# Single swaps in a minibinder against a sulfurtransferase

Target sulfurtransferase: MAVPALTDPLVSPLWLRAMLGRPDVKLVDASWHMPAAKRDAKAEFAAKRIPGAVFFDIDGISDPDTDLPHMLPSPQGFAAAVSALGIGSADAVVVYDSTGLFSAARAWWMFRVFGHDDVYVLDGGLPGWIAAGGELASGTPEAPARAAFRAQYRADMVRSADDLKTNLETGAEQVLDARAAARFTGSVPEPRAGLRSGHIPGARNLPFNELLASETQQMLEGEALRARYMAAGIDLSRPVVTSCGSGVTAAVLALGLHRLGVSDVALYDGSWTEWGGREDLPLETGNAA

Starting 63-residue minibinder: MNIETATREELLQAMYEKAEALYRKKRAEKGDKGYPPPSDFKGDPKILAEVEELKAEADKRLQ

Here is the predicted structure of the unmutated complex.
């Protein structure tokens, strides 16, 4: 490993400032915005970034053969993309986003799905870096030298619609939905056209922003973090499958579980965009039971 | 740990532990109300010096 085994998936701006410039520490801007925000994450990266960061295009590093948004690429597709970003299998990867803690968790989860455990998320993201007095870079980023990344797919970290359909019968895994409560209950329409409103039957709801300090977007820790999952009705000794709209904010819930030492965590990659769009799949509305 | 004989990995681990402990301390003092600003870390100048010292020694191992 390029760095010692770290005990927390979240790392501080203080530590990162000491580690900047090392050839075996790679910094990734995984900023992503919902289409309705009408923001250009790549243009924002060019204008303002942590020095040395490369841009991880969540929409581009995805399965090209589906209409579902940001579905996982093949192992070969992921390896090619991150190798082109100058990221090799021996590197430590630090991921951040411009929001605080949002899409960075998706990129963190993707690295782990493809067998790379030497991956961390910057606590507080770009806003936290700036508040800590971190340096910024702008302008056209220099193209990184290509590296060699080897992907090893971890199927146990990913669930399909068929897996969740089977789970309706077995009850083997707890489904935890990261969407806002109004979307979960079905009291507002989905932002993507053509989707039914509601949630996967039996799912619990924990809007991902409830894991974060509201003013800083720093993830809660210790007892405060644990209490949020327990208040949502999650038994932390049993398997959890996270879900959301399209597989981005479900990764924030997965990151929080990982921070608590919960190892049996998977993510339903298709999420509500897939489930809510399939008339053959059941749904519930209203509050969690 | 003996700095003169420590490996690069041991030095980086020690640096990480000191940096993260200081950060968590300052974050806890802020609660959920703000980021620890650079001035908060000046209250622990000895720990900051130790972090920089461990980093510098680890960098010597690259030679």

The site centers on the target helix carrying Leu14, Trp15, Ala18 and Met19, flanked by the Pro127–Ala132 stretch and loops around Ser12, Asp123 and Gln218. The binder lays its first helix across it, with further contacts from the following loop and two more helices.

Structures and binding outcomes here are all computed, with nothing measured. Each variant is compared with the parent sequence, the best design up to that point.

## 1. P38T

Pro38, in the binder's second helix, rests against target Ala132. In the P38T variant, the predicted interaction is greatly weakened. No reliable pose emerges. Proline's rigid ring may shape this short helix in a way threonine cannot.

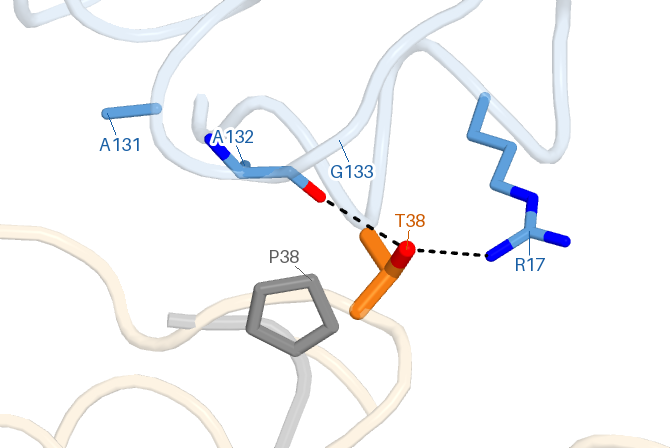
P38T near target Ala131, Ala132 and Gly133, with the old side chain gray, the new one orange and target residues blue. Throughout, dashed lines are the polar contacts of just the one model drawn; a bond that most other predictions lack is treated as absent in the text.

## 2. Y35L

Binder loop residue Tyr35 lies against target Pro127, Gly128, Ala131, Thr216 and Gln218, and hydrogen-bonds to the Thr216 backbone. Predicted affinity after Y35L is sharply reduced. The binder's placement becomes uncertain, plausibly because leucine has neither the broad ring to cover this patch nor a hydroxyl.

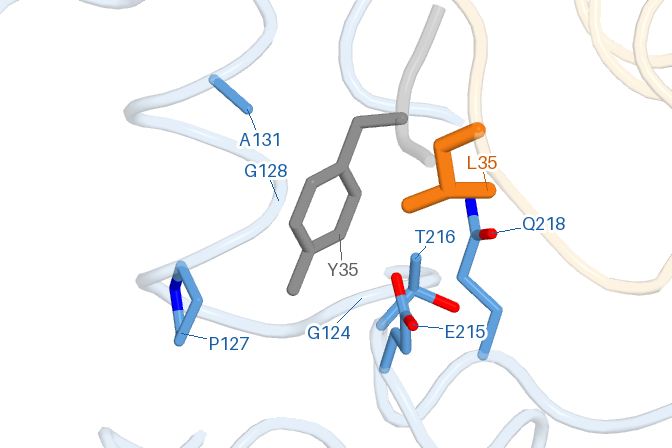
Y35L overlaid on the parent pose, with target Pro127, Gly128, Ala131, Thr216 and Gln218.

## 3. D32T

Asp32, in the same binder loop, contacts target Ala213. The D32T variant is predicted to bind more weakly than the parent sequence. It has no dependable pose. Aspartate often stabilizes turns, so loop shape may matter more than the small contact.

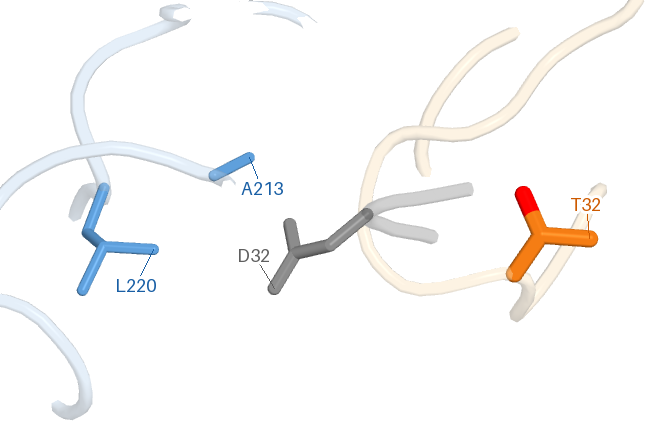
D32T overlaid on the parent pose, beside target Ala213 and Leu220.

## 4. R27I

Arg27, on the binder's first helix, forms a salt bridge with target Asp123, leans on Gln218 and hydrogen-bonds to the Met219 backbone, despite the like charge of Arg259 nearby. With R27I, the modelled interaction is much weaker. No convincing complex forms, probably because a short hydrocarbon cannot satisfy these polar partners.

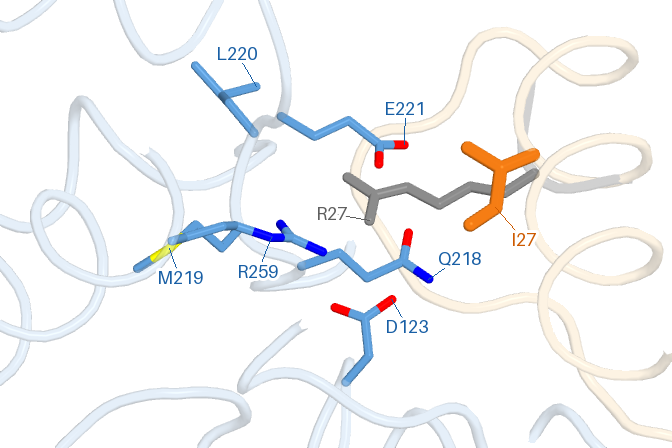
R27I overlaid on the parent pose, with target Asp123, Gln218, Met219 and Arg259.

## 5. A19S

Ala19, midway along the binder's first helix, sits against target Leu14 and Trp15. Predicted affinity improves after A19S, and this variant becomes the parent sequence.

Ser19 keeps the same neighbors. Elsewhere, binder Arg27 gains a salt bridge to target Glu221, while binder Tyr23 loses its hydrogen bond and packing with target Asp123. Serine is evidently small enough to fit. The benefit may come from a subtle resettling of the helix, since the local contacts do not explain it.

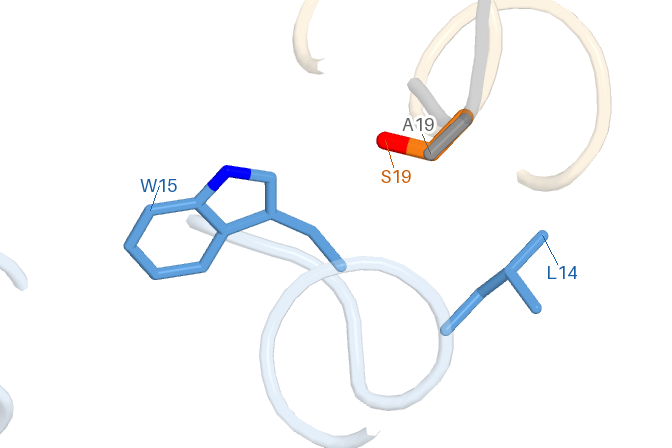
A19S against target Leu14 and Trp15.

## 6. E52M

Glu52, in the binder's third helix, has no consistent contact with the target. The E52M variant is a far weaker predicted binder than the parent sequence. Its pose is unresolved. Interface contacts offer no explanation, though the glutamate might support the binder's own fold.

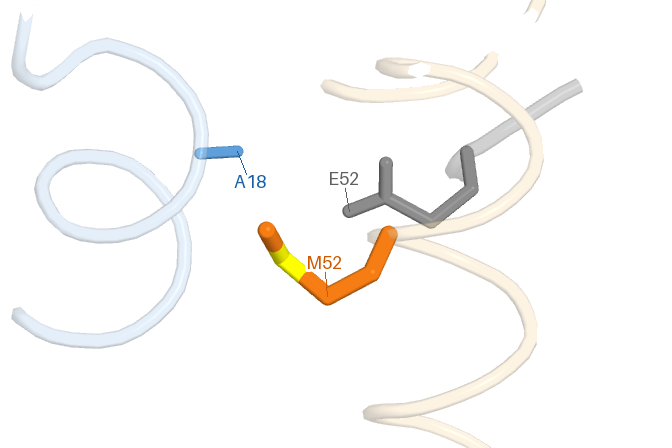
E52M with target Ala18.

## 7. F41H

Phe41, in the binder's second helix, packs against target Leu14. In the F41H variant, the computed interaction is severely weakened. The binder cannot be placed with confidence. Histidine is smaller and more polar, and likely covers the hydrophobic leucine poorly.

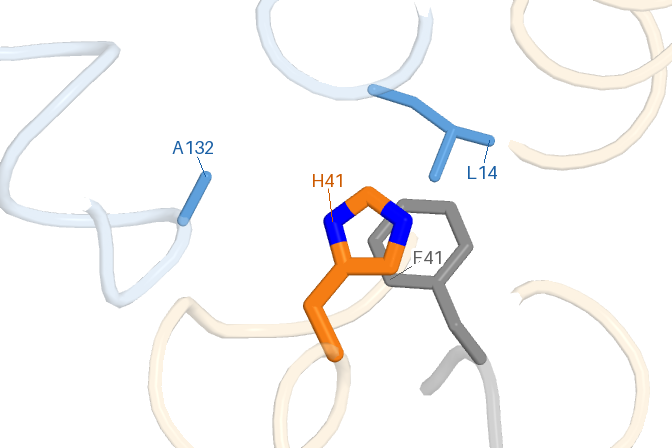
F41H overlaid on the parent pose, near target Leu14 and Ala132.

## 8. K55R

Lys55, on the binder's third helix, lies against target Ala18. Affinity after K55R is predicted to rise, and the swap joins A19S in the parent sequence.

Arg55 meets the same alanine and retains the positive charge. Its broad guanidinium group may cover that surface better, but no new contact accounts for the gain.

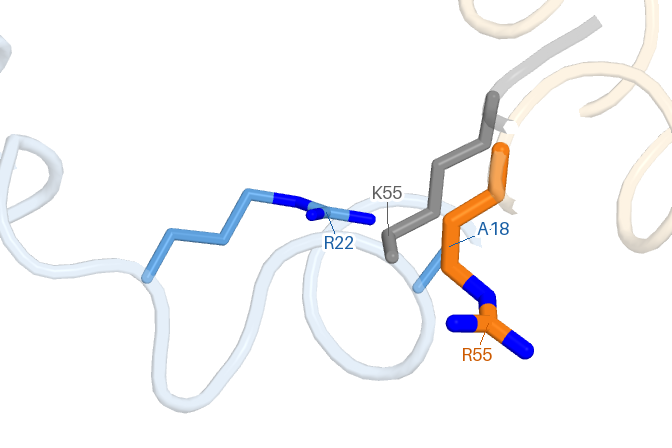
K55R beside target Ala18 and Arg22.

## 9. D32Y

Binder Asp32, still against target Ala213, now becomes tyrosine. The D32Y variant is expected to bind far more weakly than the parent sequence. As with threonine, no trustworthy pose appears. Both swaps remove a short carboxylate that may organize the loop, and the ring's bulk could add strain.

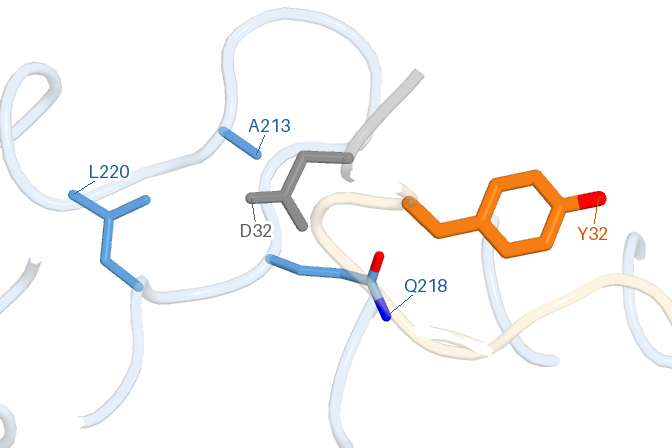
D32Y overlaid on the parent pose, with target Ala213, Gln218 and Leu220.

## 10. E20K

Glu20, on the binder's first helix, packs against target Ser12 and hydrogen-bonds to its side chain and backbone. With E20K, the predicted interaction is greatly weakened. The model finds no settled arrangement. Lysine cannot accept hydrogen bonds as a carboxylate does, which probably removes this anchor.

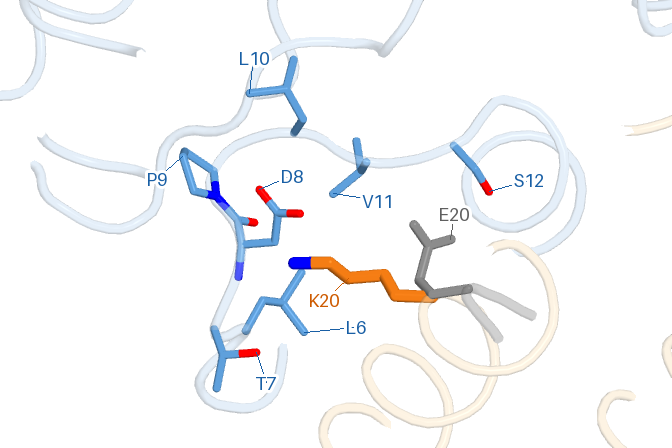
E20K overlaid on the parent pose, beside the target loop from Leu6 to Ser12.

## 11. K33E

Binder loop residue Lys33 only grazes target Glu215. Computed affinity after K33E drops steeply.

Glu33 remains at the fringe of Glu215. Binder Tyr23 regains its hydrogen bond to target Asp123 and binder Pro38 reaches target Ala131, but binder Leu12 leaves target Met19. Repulsion between the glutamates is a plausible cause, since charges act beyond direct contact.

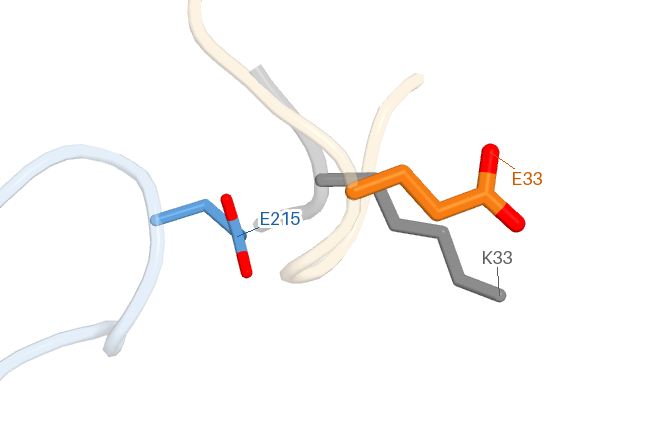
K33E near target Glu215.

## 12. R27F

Binder Arg27 now pairs with both Asp123 and Glu221 on the target, while still contacting Gln218 and the Met219 backbone. The R27F variant is a much weaker predicted binder than the parent sequence. It yields no credible pose. Like isoleucine, phenylalanine offers neither charge nor hydrogen bonds, suggesting that hydrophobic bulk cannot stand in for arginine here.

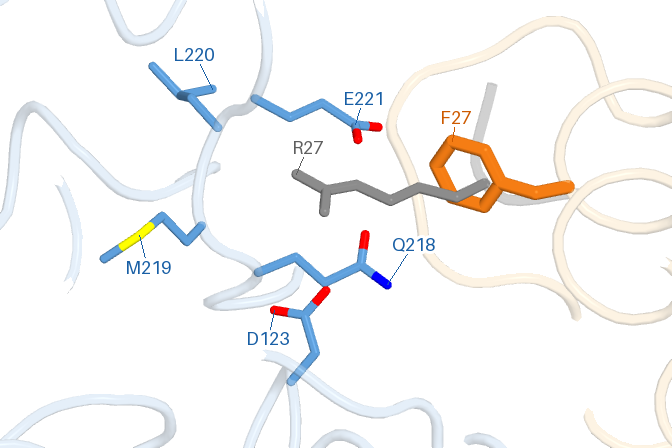
R27F with target Asp123, Gln218, Met219 and Glu221.

## 13. D59W

Asp59, late in the binder's third helix, forms a salt bridge with target Arg22 in the current parent. In the D59W variant, the modelled interaction is weakened by a wide margin.

Trp59 lies against target Gly21 and Arg22. Binder Tyr23 recovers its bond to target Asp123, but binder Asp32 and Phe41 lose target Ala213 and Leu14, respectively. The ring's packing seems a poor trade for the charge pair and those distant contacts.

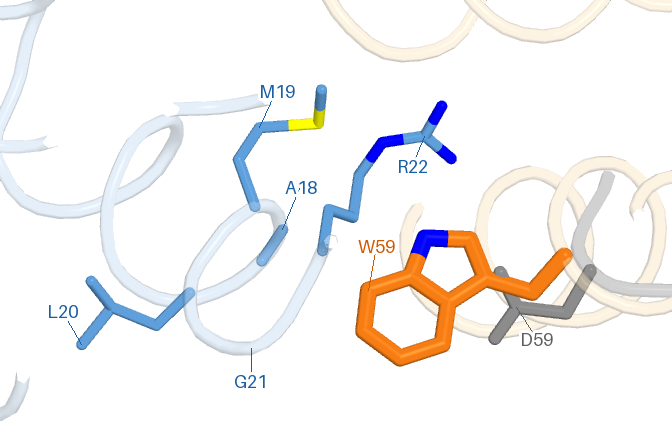
D59W beside target Gly21 and Arg22.

## 14. L12F

Leu12, early in the binder's first helix, nestles against target Pro4 and Met19. Predicted affinity after L12F is reduced.

The pose shifts, with Phe12 meeting target Ala5, Met19, Arg22 and Val25 and making a backbone hydrogen bond to Trp15. Binder Glu9, Arg55 and Leu62 pick up target Ala5, the Leu20 backbone and Arg22, respectively. However, binder Gln13 leaves target Pro4, and binder Arg27 loses target Asp123 and the Met219 backbone. The larger ring appears to gain local packing by pulling the helix off its polar anchor.

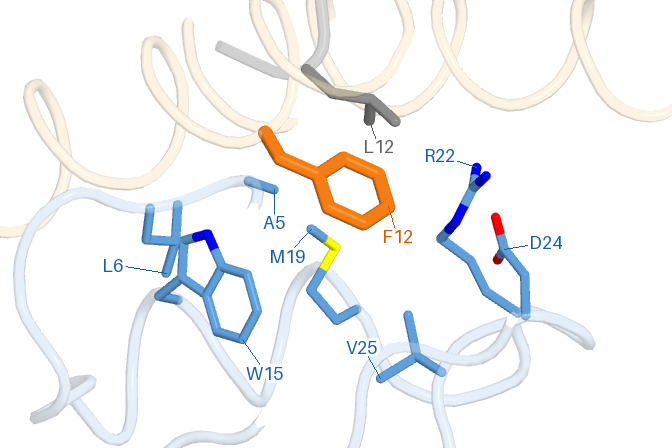
L12F among target Ala5, Trp15, Met19, Arg22 and Val25.

## 15. P37S

Pro37, in the binder loop just before the second helix, brushes target Ala131. The P37S variant is predicted to bind far more strongly than the parent sequence, and replaces it.

Ser37 touches target Ala131 and Ala132 only lightly. Binder Tyr23 now packs on target Leu14, binder Arg24 on target Glu221, and binder Phe41 on target Ala132, while binder Leu48 leaves target Leu14. Serine frees the backbone and can cap a helix, so it may help its neighbors seat better.

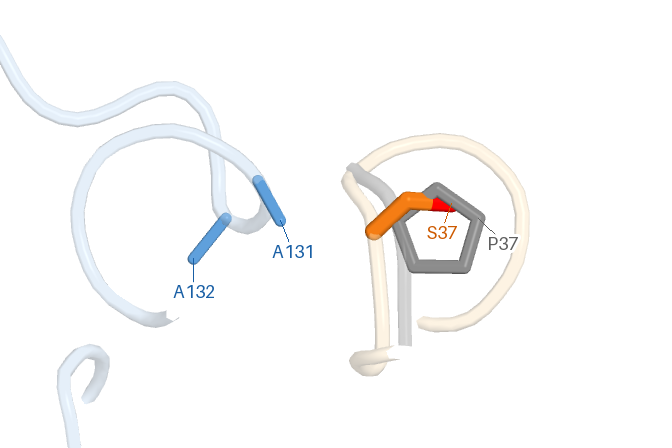
P37S near target Ala131 and Ala132.

## 16. D32K

Binder Asp32 again starts against target Ala213 and is swapped for lysine. In the D32K variant, the predicted interaction is weakened.

Lys32 moves onto target Glu215, and binder Pro38 gains target Gly133. Binder Arg27 loses its salt bridge to target Glu221, and binder Arg55 approaches the like-charged target Arg22. As with threonine and tyrosine, losing aspartate may disturb the loop, and an acidic partner does not compensate.

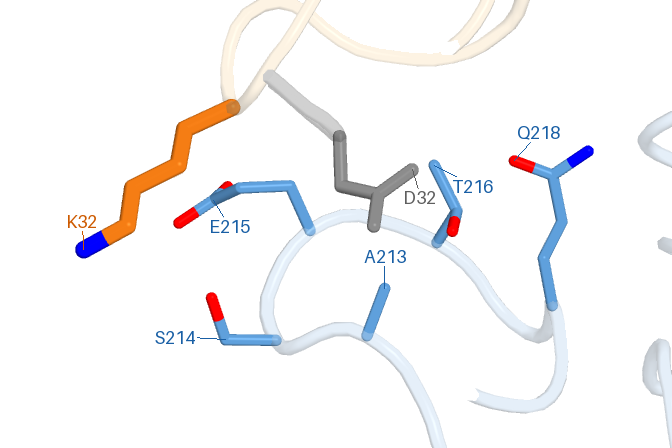
D32K with target Ala213 and Glu215.

## What the target wants

The best design carries A19S, K55R and P37S, and is predicted to bind far better than the start.

Final sequence: MNIETATREELLQAMYEKSEALYRKKRAEKGDKGYPSPSDFKGDPKILAEVEELRAEADKRLQ

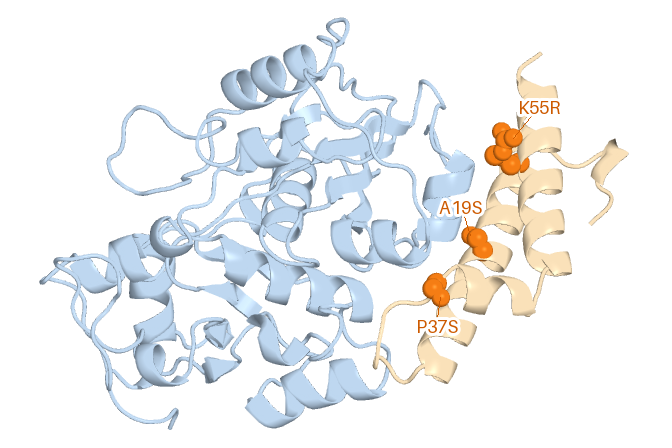
The final complex, with the target pale blue, the binder pale orange and side chains that differ from the start as orange spheres.

The predictions favor a hydrophobic center with polar anchors around it. Binder Leu12, Met15, Tyr16, Leu22, Tyr23 and Phe41 cover the target surface around Leu14, Trp15 and Met19. Only positions 12 and 41 in that group are tested: leucine is preferred to the larger phenylalanine at 12, and phenylalanine to the more polar histidine at 41. A small serine suits position 19, and arginine suits 55.

The binder's anchors are a carboxylate at 20 for target Ser12, arginine at 27 for target Asp123 and Glu221, tyrosine at 35 for the target patch around Pro127 and Thr216, and aspartate at 59 for target Arg22. Around the loop, the models prefer aspartate at 32, lysine at 33, serine at 37 and proline at 38.

The predictions disfavor trading charge pairs for hydrophobic bulk, reversing the charge at 20, 32 or 33, and adding size that displaces the first helix. They also favor keeping binder Glu52, a reminder that a residue with no steady target contact is not necessarily free to change.